Scientist: The target, a DUF2383 domain-containing protein from Bacillota, presents a mostly helical site where methionines, valines and tryptophans lie beside charged groups. How can a 63-residue minibinder cover that greasy surface while accommodating the charges?

The target sequence is MVEPDTIKLLRECDAGIKMGISSIEEVLEYVHEKKLYQCLSDCMEKHEKLEKEIQEILKEYQDEGKEPGMMAKGMSWVKTNVRLVWNESDATIADLITDGCNMGVKSLGRYLNEYPEAEWKVKEIARKLIRLEEKLAEDLRIYL

The starting binder is MSEEKIKEIVKRAARLASEGNEEEKRRFEREIDEIFRKGDAIGLMRLYEALRSLLREKMRRAQ

Backbone model:
Amino acid sequence: MVEPDTIKLLRECDAGIKMGISSIEEVLEYVHEKKLYQCLSDCMEKHEKLEKEIQEILKEYQDEGKEPGMMAKGMSWVKTNVRLVWNESDATIADLITDGCNMGVKSLGRYLNEYPEAEWKVKEIARKLIRLEEKLAEDLRIYL
Amino acid sequence: MSEEKIKEIVKRAARLASEGNEEEKRRFEREIDEIFRKGDAIGLMRLYEALRSLLREKMRRAQ
């Protein structure tokens, strides 16, 4: 059975937002500068708001959504902790999170192209997430 | 993945922090990528926990 583009895009947004929240959570306790901590915390709150929007639409479709894969999470978590063991610093954190933002923008852009028939409201969530990731990457540049 | 392998990886990560150059670190990261591709999710979570413990101990000692 072929599933509609709307639900396919929504699931990828769900997995992506959950991964973004997890990535910020993983590094927050090691942040030194108060301004960087606030930047990441504010961005995490915006991710959580979008997650609520995603969950409301998932309920409308009676769909469970999509968790990031255990392997993908584990790979990210191991690499993050290796990098912090090597150099525990705000620059390392900014580098790690920036890589995640760039990867997220690339993936969501690709999904928007793959699912052109998705409903506008789900496409708009994907675009909001892209803008959020782009803004975070921009704000992190002074800490690199 | 065995406990001995996890301990070896963690010990090497710690050694590279003080003694490793960029080429050695990139090679280590590629080894990590290969381990992940083999799909041992439980081993991966145990490796994560061990690395996180190392990081926390390292930060505690720096205080």
């Amino acid at each position: 059975m072929v599933e509609p583009d709307t639900i396919k895009l929504l699931r990828e947004c769900d997995a992506g937002i959950k991964m973004g929240i997890s990535s910020i959570e993983e590094v927050l306790e090691y942040v030194h500068e108060k301004k960087l901590y606030q930047c990441l915390s504010d961005c995490m709150e915006k991710h959580e708001k979008l997650e609520k929007e995603i969950q409301e639409i998932l309920k409308e479709y009676q769909d469970e959504g999509k968790e990031p894969g255990m392997m993908a999470k584990g790979m990210s978590w191991v690499k993050t902790n290796v990098r912090l063991v090597w150099n525990e610093s705000d620059a390392t954190i900014a580098d790690l999170i920036t890589d995640g933002c760039n990867m997220g923008v690339k993936s969501l852009g690709r999904y928007l192209n793959e699912y052109p028939e998705a409903e506008w409201k789900v496409k708009e969530i994907a675009r909001k997430l892209i803008r959020l990731e782009e803004k975070l990457a921009e704000d992190l540049r002074i800490y690199l | 993945m065995s406990e001995e392998k996890i301990k070896e990886i963690v010990k090497r990560a710690a050694r590279l922090a003080s003694e490793g150059n960029e080429e050695e670190k990139r090679r280590f990261e590629r080894e990590i990528d290969e381990i992940f591709r083999k799909g041992d999710a439980i081993g991966l979570m145990r490796l994560y926990e061990a690395l996180r413990s190392l990081l926390r101990e390292k930060m505690r000692r720096a205080q």

Colleague: Every structure and change in binding here is computed, not measured. Mutations are always in the binder, and each variant is built on the running best, initially the starting design.

Scientist: How does F36K+A41R+M45K compare with the start? F36 in helix 2 touches target M71, G74 and M75. In helix 3, A41 touches target M70 and M71, and M45 target M70 and W77.

Colleague: It falls far short in predicted affinity. R41 retains its partners, K36 keeps only target M75, and K45 has no steady contact. Three positive charges probably suit this methionine-rich patch poorly.

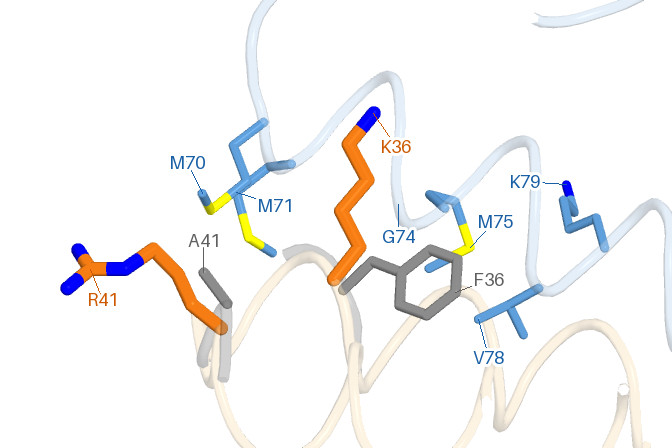
F36K and A41R near target M70, M71 and M75, with old side chains gray, new ones orange and target residues blue. These views use one predicted model apiece and draw its polar contacts as dashes; the discussion ignores those that don't recur across predictions.

Scientist: Does K25R+L54R bind more tightly? K25 in helix 2 rests against target W86, and L54 in helix 3 against target V85.

Colleague: No, far less tightly in the prediction, with no reliable placement on the target. Putting charged arginine against a valine is a plausible cause.

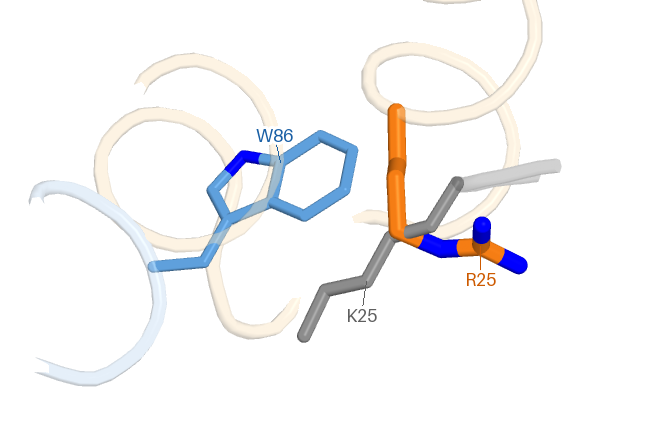
K25R beside target W86, with the variant laid onto the earlier design's pose.

Scientist: How does L55E+R56K change binding? In helix 3, L55 contacts target Y30, L84 and V85, while R56 forms a salt bridge with target E29.

Colleague: It sharply erodes predicted binding and leaves the pose uncertain. Lysine preserves the positive charge, so I suspect the glutamate, which would be costly to bury among hydrophobic residues.

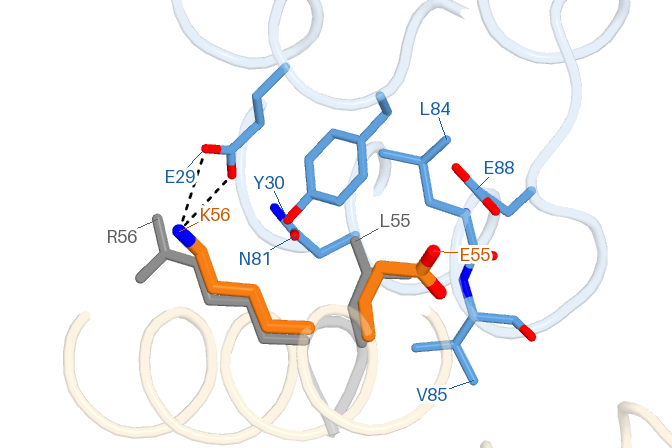
L55E and R56K near target E29, Y30, L84 and V85.

Scientist: Claim: L47F+L54P+L55F binds about as well as the running best. These helix 3 leucines touch target V78, V85 and the Y30, L84, V85 cluster, respectively. True or false?

Colleague: False; it is predicted to bind far worse, without a dependable pose. Proline may disrupt the helix, and the two rings may crowd their neighbours.

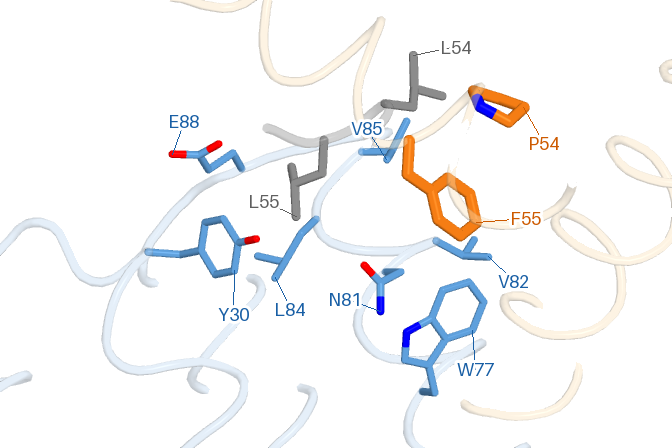
L55F and L54P near target Y30, L84 and V85.

Scientist: Where does A13V+F36M+A41P stand? A13 in helix 1 makes a backbone hydrogen bond to target W86, while F36 and A41 face the methionine patch.

Colleague: It outperforms the start in the prediction and becomes the running best. V13 keeps the bond and adds contact with target V82, V85 and W86, though binder F28 leaves V82. M36 touches target M75 and V78, and P41 target M70 and M71. Valine may fill spare room, and proline is often comfortable near a helix's beginning, but the credit is shared.

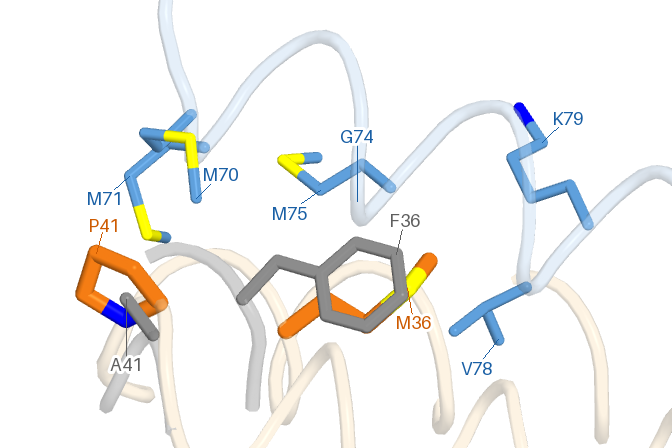
F36M and A41P near target M70, M71, M75 and V78.

Scientist: Is P41L+L55R a tighter binder? P41 sits against target M70 and M71, and L55 against target Y30, L84 and V85.

Colleague: No, it is predicted to be much weaker. Both positions keep their partners, and R55 adds a salt bridge to target E88. However, binder L51 loses target V78, and binder R52 loses its bonds to target E26. The new bridge may not repay burying a charge.

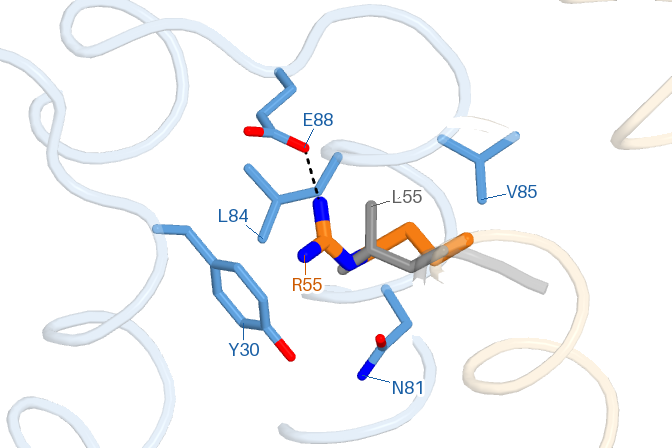
L55R near target Y30, L84, V85 and E88.

Scientist: What does A17E+D40R+M59F do? A17 in helix 1 touches target W86, D40 in a loop grazes target M71, and M59 in helix 3 meets target Y30 and E88.

Colleague: It greatly erodes modelled binding. E17 touches target V85 and W86, while R40 and F59 keep the old partners. The contacts offer no clear explanation, though glutamate may be unwelcome on that nonpolar surface.

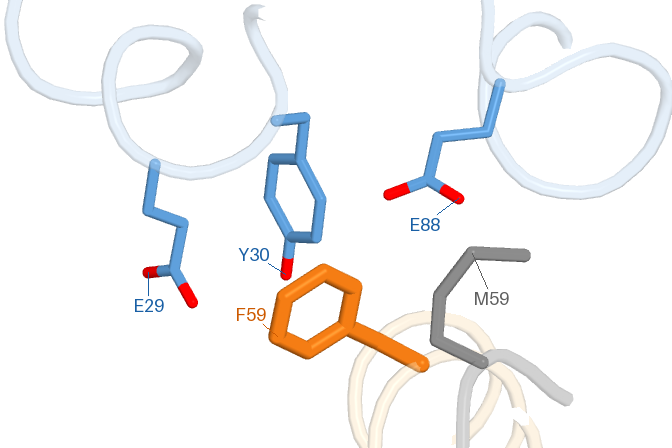
M59F near target E29, Y30 and E88.

Scientist: Claim: L44V+M59I leaves affinity about equal. L44 in helix 3 touches target M71 and G74, and M59 target Y30 and E88.

Colleague: False; it is predicted to bind better and becomes the running best. I59 keeps the same partners, while V44 and binder R37 both gain target M75. Binder F28 loses its firm contact with target W86, and binder R52 its bonds to target E26. The shorter valine may let the helices settle closer, though neither mutation is isolated.

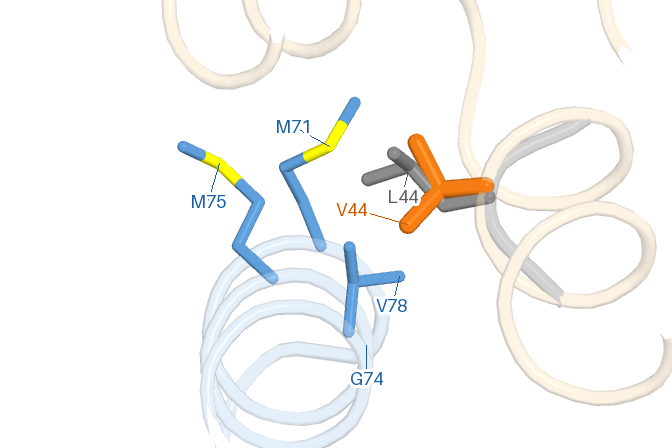
L44V near target M71, G74 and M75.

Scientist: How does L16F+F28L+E29Q compare? Binder L16 in helix 1 and binder E29 in helix 2 lie against target W86, which F28 only brushes.

Colleague: Its predicted affinity falls far short. F16 and L28 touch target W86, but Q29 merely skims it, and binder R37 and V44 lose target M75. Repacking around the tryptophan may shift the binder elsewhere.

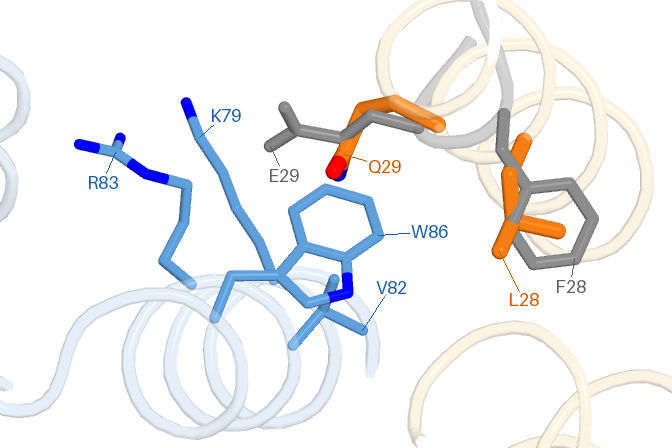
E29Q and F28L near target K79, V82 and W86.

Scientist: Does K25F+I35L+Y48G tighten binding? K25 touches target W86, and I35 in helix 2 has no steady partner. Y48 in helix 3 hydrogen-bonds to target E26 and touches target W77 and N81.

Colleague: No, it is predicted to bind about as tightly, so the running best stays. G48 has just a backbone hydrogen bond to target N81, and L35 remains unengaged. F25 covers target V82, R83 and W86, while binder V13 loses V82 and W86. The new ring may offset those losses.

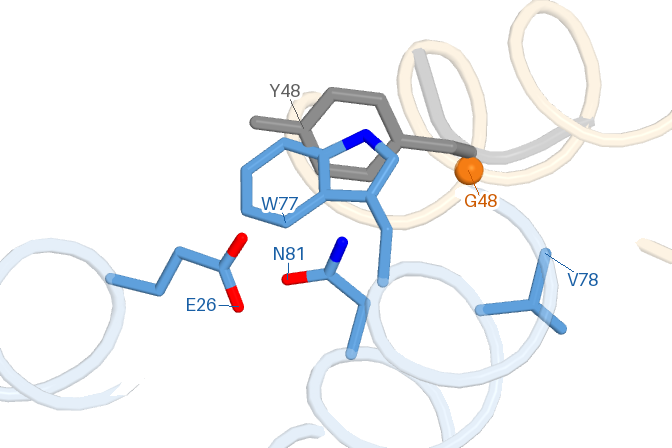
Y48G near target E26, W77 and N81.

Scientist: What is the effect of M45H+L51Y+R56L? All in helix 3, M45 touches target M70 and W77, L51 touches target V78 and V82, and R56 pairs with target E29.

Colleague: Predicted binding drops steeply, and the pose is unresolved. Tyrosine may be too large between the valines, and leucine cannot form the salt bridge.

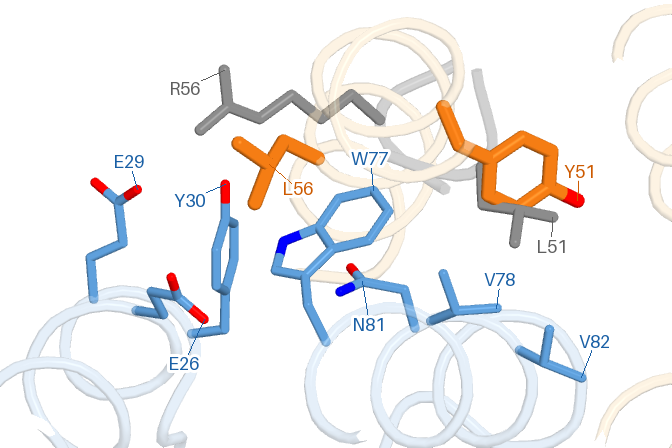
L51Y and R56L near target E29, V78 and V82.

Scientist: Claim: I32L+R37L about equals the running best. In helix 2, I32 grazes target V78 and V82, and R37 touches target M75.

Colleague: True in the prediction, so neither is kept. L32 engages target V78, L37 keeps target M75, and binder D33 gains a salt bridge to target K79. Position 37 apparently needs no charge to meet the methionine.

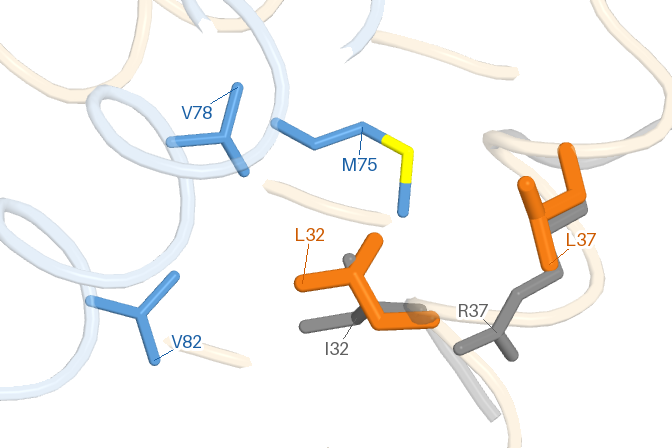
I32L and R37L near target M75, V78 and V82.

Scientist: And how does R37L+M45G compare? R37 rests on target M75, and M45 on target M70 and W77.

Colleague: It closely matches the running best in predicted affinity and is not adopted. L37 keeps its partner, while G45 has no steady contact. The methionine looks dispensable here, although binder F28 gaining target W86 and binder D33 pairing with target K79 may compensate.

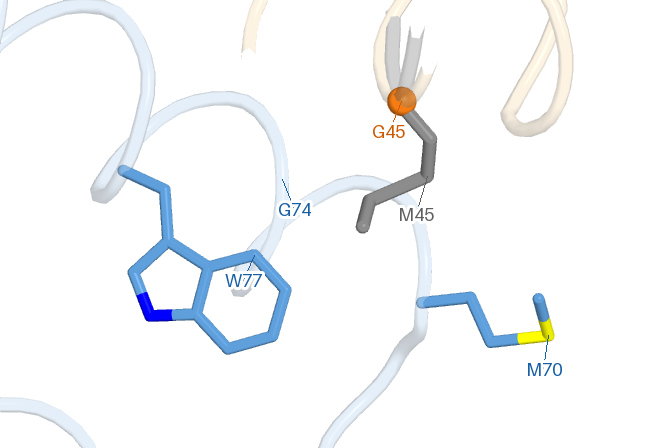
M45G near target M70, G74 and W77.

Scientist: Does E29P+L55Q bind more tightly? Binder E29 touches target W86, and L55 target Y30, L84 and V85.

Colleague: No, far less tightly by prediction, with no trustworthy pose. Proline could kink helix 2, and glutamine brings a polar amide to a hydrophobic cluster.

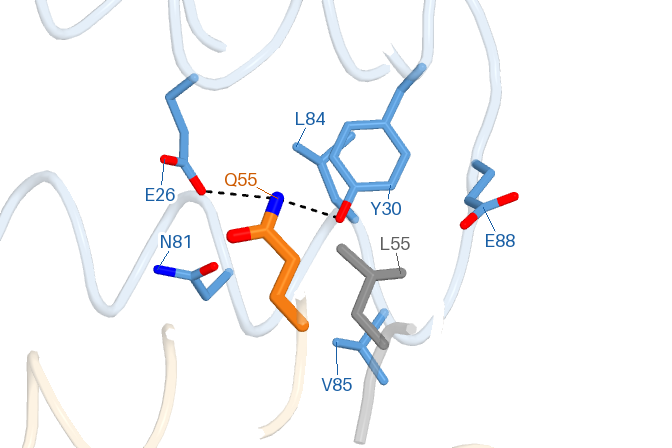
L55Q near target Y30, L84 and V85.

Scientist: How does K25F+Y48G+R52N affect binding? K25 touches target W86, and Y48 target E26, W77 and N81. R52 in helix 3 now only skims target E29, Y30 and N81.

Colleague: It leaves predicted binding about as is, and the running best stands. N52 hydrogen-bonds to target Y30 and N81 and touches target W77, while G48 makes only faint contact. F25 again covers target V82, R83 and W86 as binder V13 loses V82 and W86. Gains and losses seem to cancel.

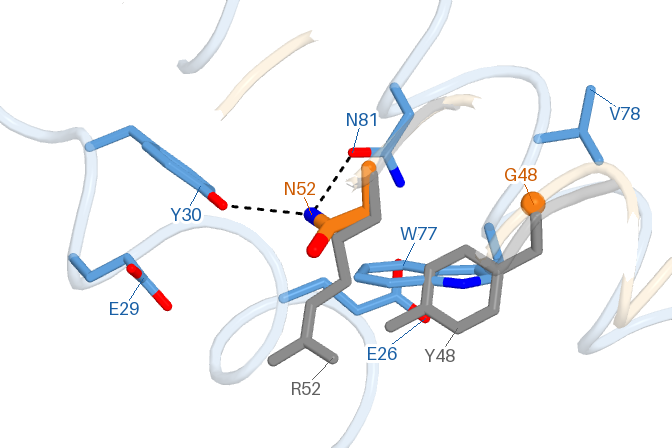
Y48G and R52N near target Y30, W77 and N81.

Scientist: Claim: V13A+Y48H binds about equally. V13 touches target V82, V85 and W86, and Y48 target E26, W77 and N81.

Colleague: False; it is predicted to bind worse. A13 retains only the backbone bond to target W86. H48 keeps the bond to target E26 and touches W77 but loses N81, and binder R37 and V44 leave target M75. Since glycine is tolerated at 48 alongside F25, I suspect the loss of valine without a compensating ring.

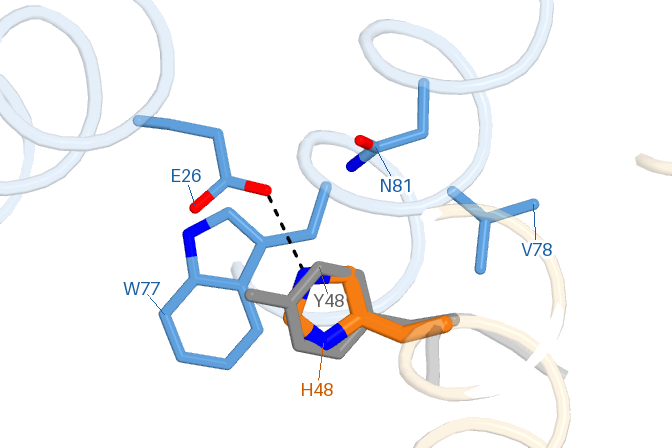
Y48H near target E26, W77 and N81.

Scientist: How does A17K+K25E measure up? A17 lightly brushes target V85 and W86, and K25 lies against W86.

Colleague: It falls far below the running best in the prediction. Both positions keep similar contacts, and binder R37 loses target M75, which hardly explains so large a drop. Glutamate may suit the tryptophan's face less well than lysine does.

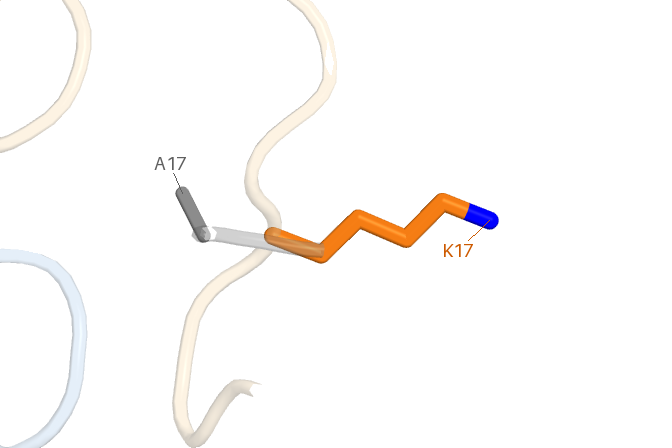
A17K, with the old binder laid onto the new pose and no target residue close enough to be drawn.

Scientist: Is L16K+L55F any tighter? L16 touches target W86, and L55 target Y30, L84 and V85.

Colleague: No, it is computed to be much weaker, and its placement is uncertain. Lysine may disturb the nonpolar cover over the tryptophan, or phenylalanine may overfill the leucine's space.

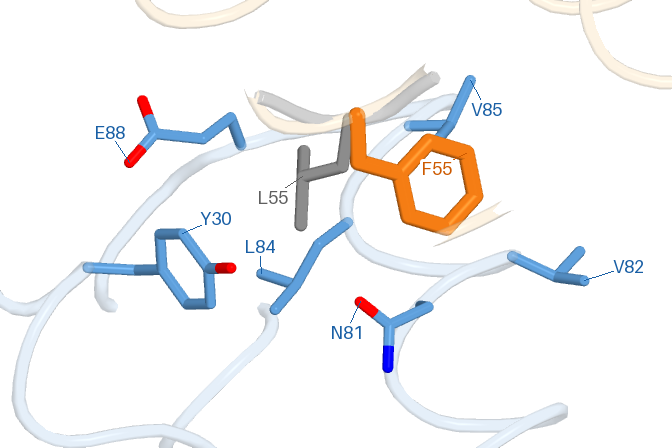
L55F near target Y30, L84 and V85, with the variant laid onto the earlier design's pose.

Scientist: What does K25L+L47Q+L55M do to binding? K25 touches target W86, L47 target V78, and L55 target Y30, L84 and V85.

Colleague: It severely erodes predicted binding, and no reliable pose emerges. Leucine and methionine are both hydrophobic, so polar glutamine against target V78 is a suspect, though position 55 may also need leucine's shape.

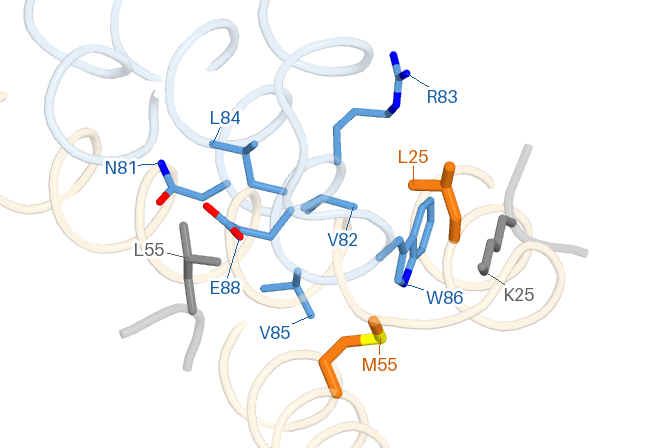
L55M and K25L near target L84, V85 and W86, with the variant laid onto the earlier design's pose.

Scientist: Which design is best overall?

Colleague: The one carrying A13V+F36M+A41P+L44V+M59I. It is predicted to bind far better than the start, with a confidently modelled interface.

Its sequence is MSEEKIKEIVKRVARLASEGNEEEKRRFEREIDEIMRKGDPIGVMRLYEALRSLLREKIRRAQ

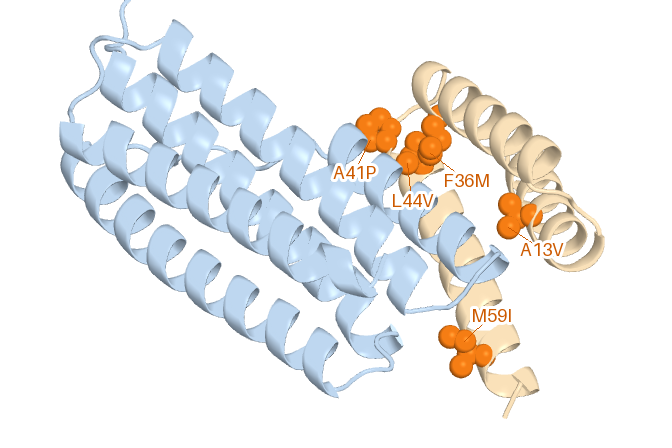
The whole final complex, with the target pale blue, the binder pale orange and side chains that differ from the start as orange spheres.

Scientist: So what does this target want from a binder?

Colleague: The predictions favor a closely fitted hydrophobic face. Binder L47, L51 and L54 cover target V78, V82 and V85, while L55 meets target Y30, L84 and V85, with I59 beside it. Every variant replacing L55 fares far worse in the predictions, though always with other mutations present. Target W86 is surrounded by binder V13, L16, K25 and E29, and the methionine patch suits nonpolar M36, P41 and V44. At the edges, binder R56 pairs with target E29, and binder K58 hydrogen-bonds to the backbone of target V85.

Positions 37, 45, 48 and 52 look more forgiving in the combinations tried. The predictions argue against new charges or polar groups on the hydrophobic face, larger rings in place of its leucines, and proline in the middle of a helix.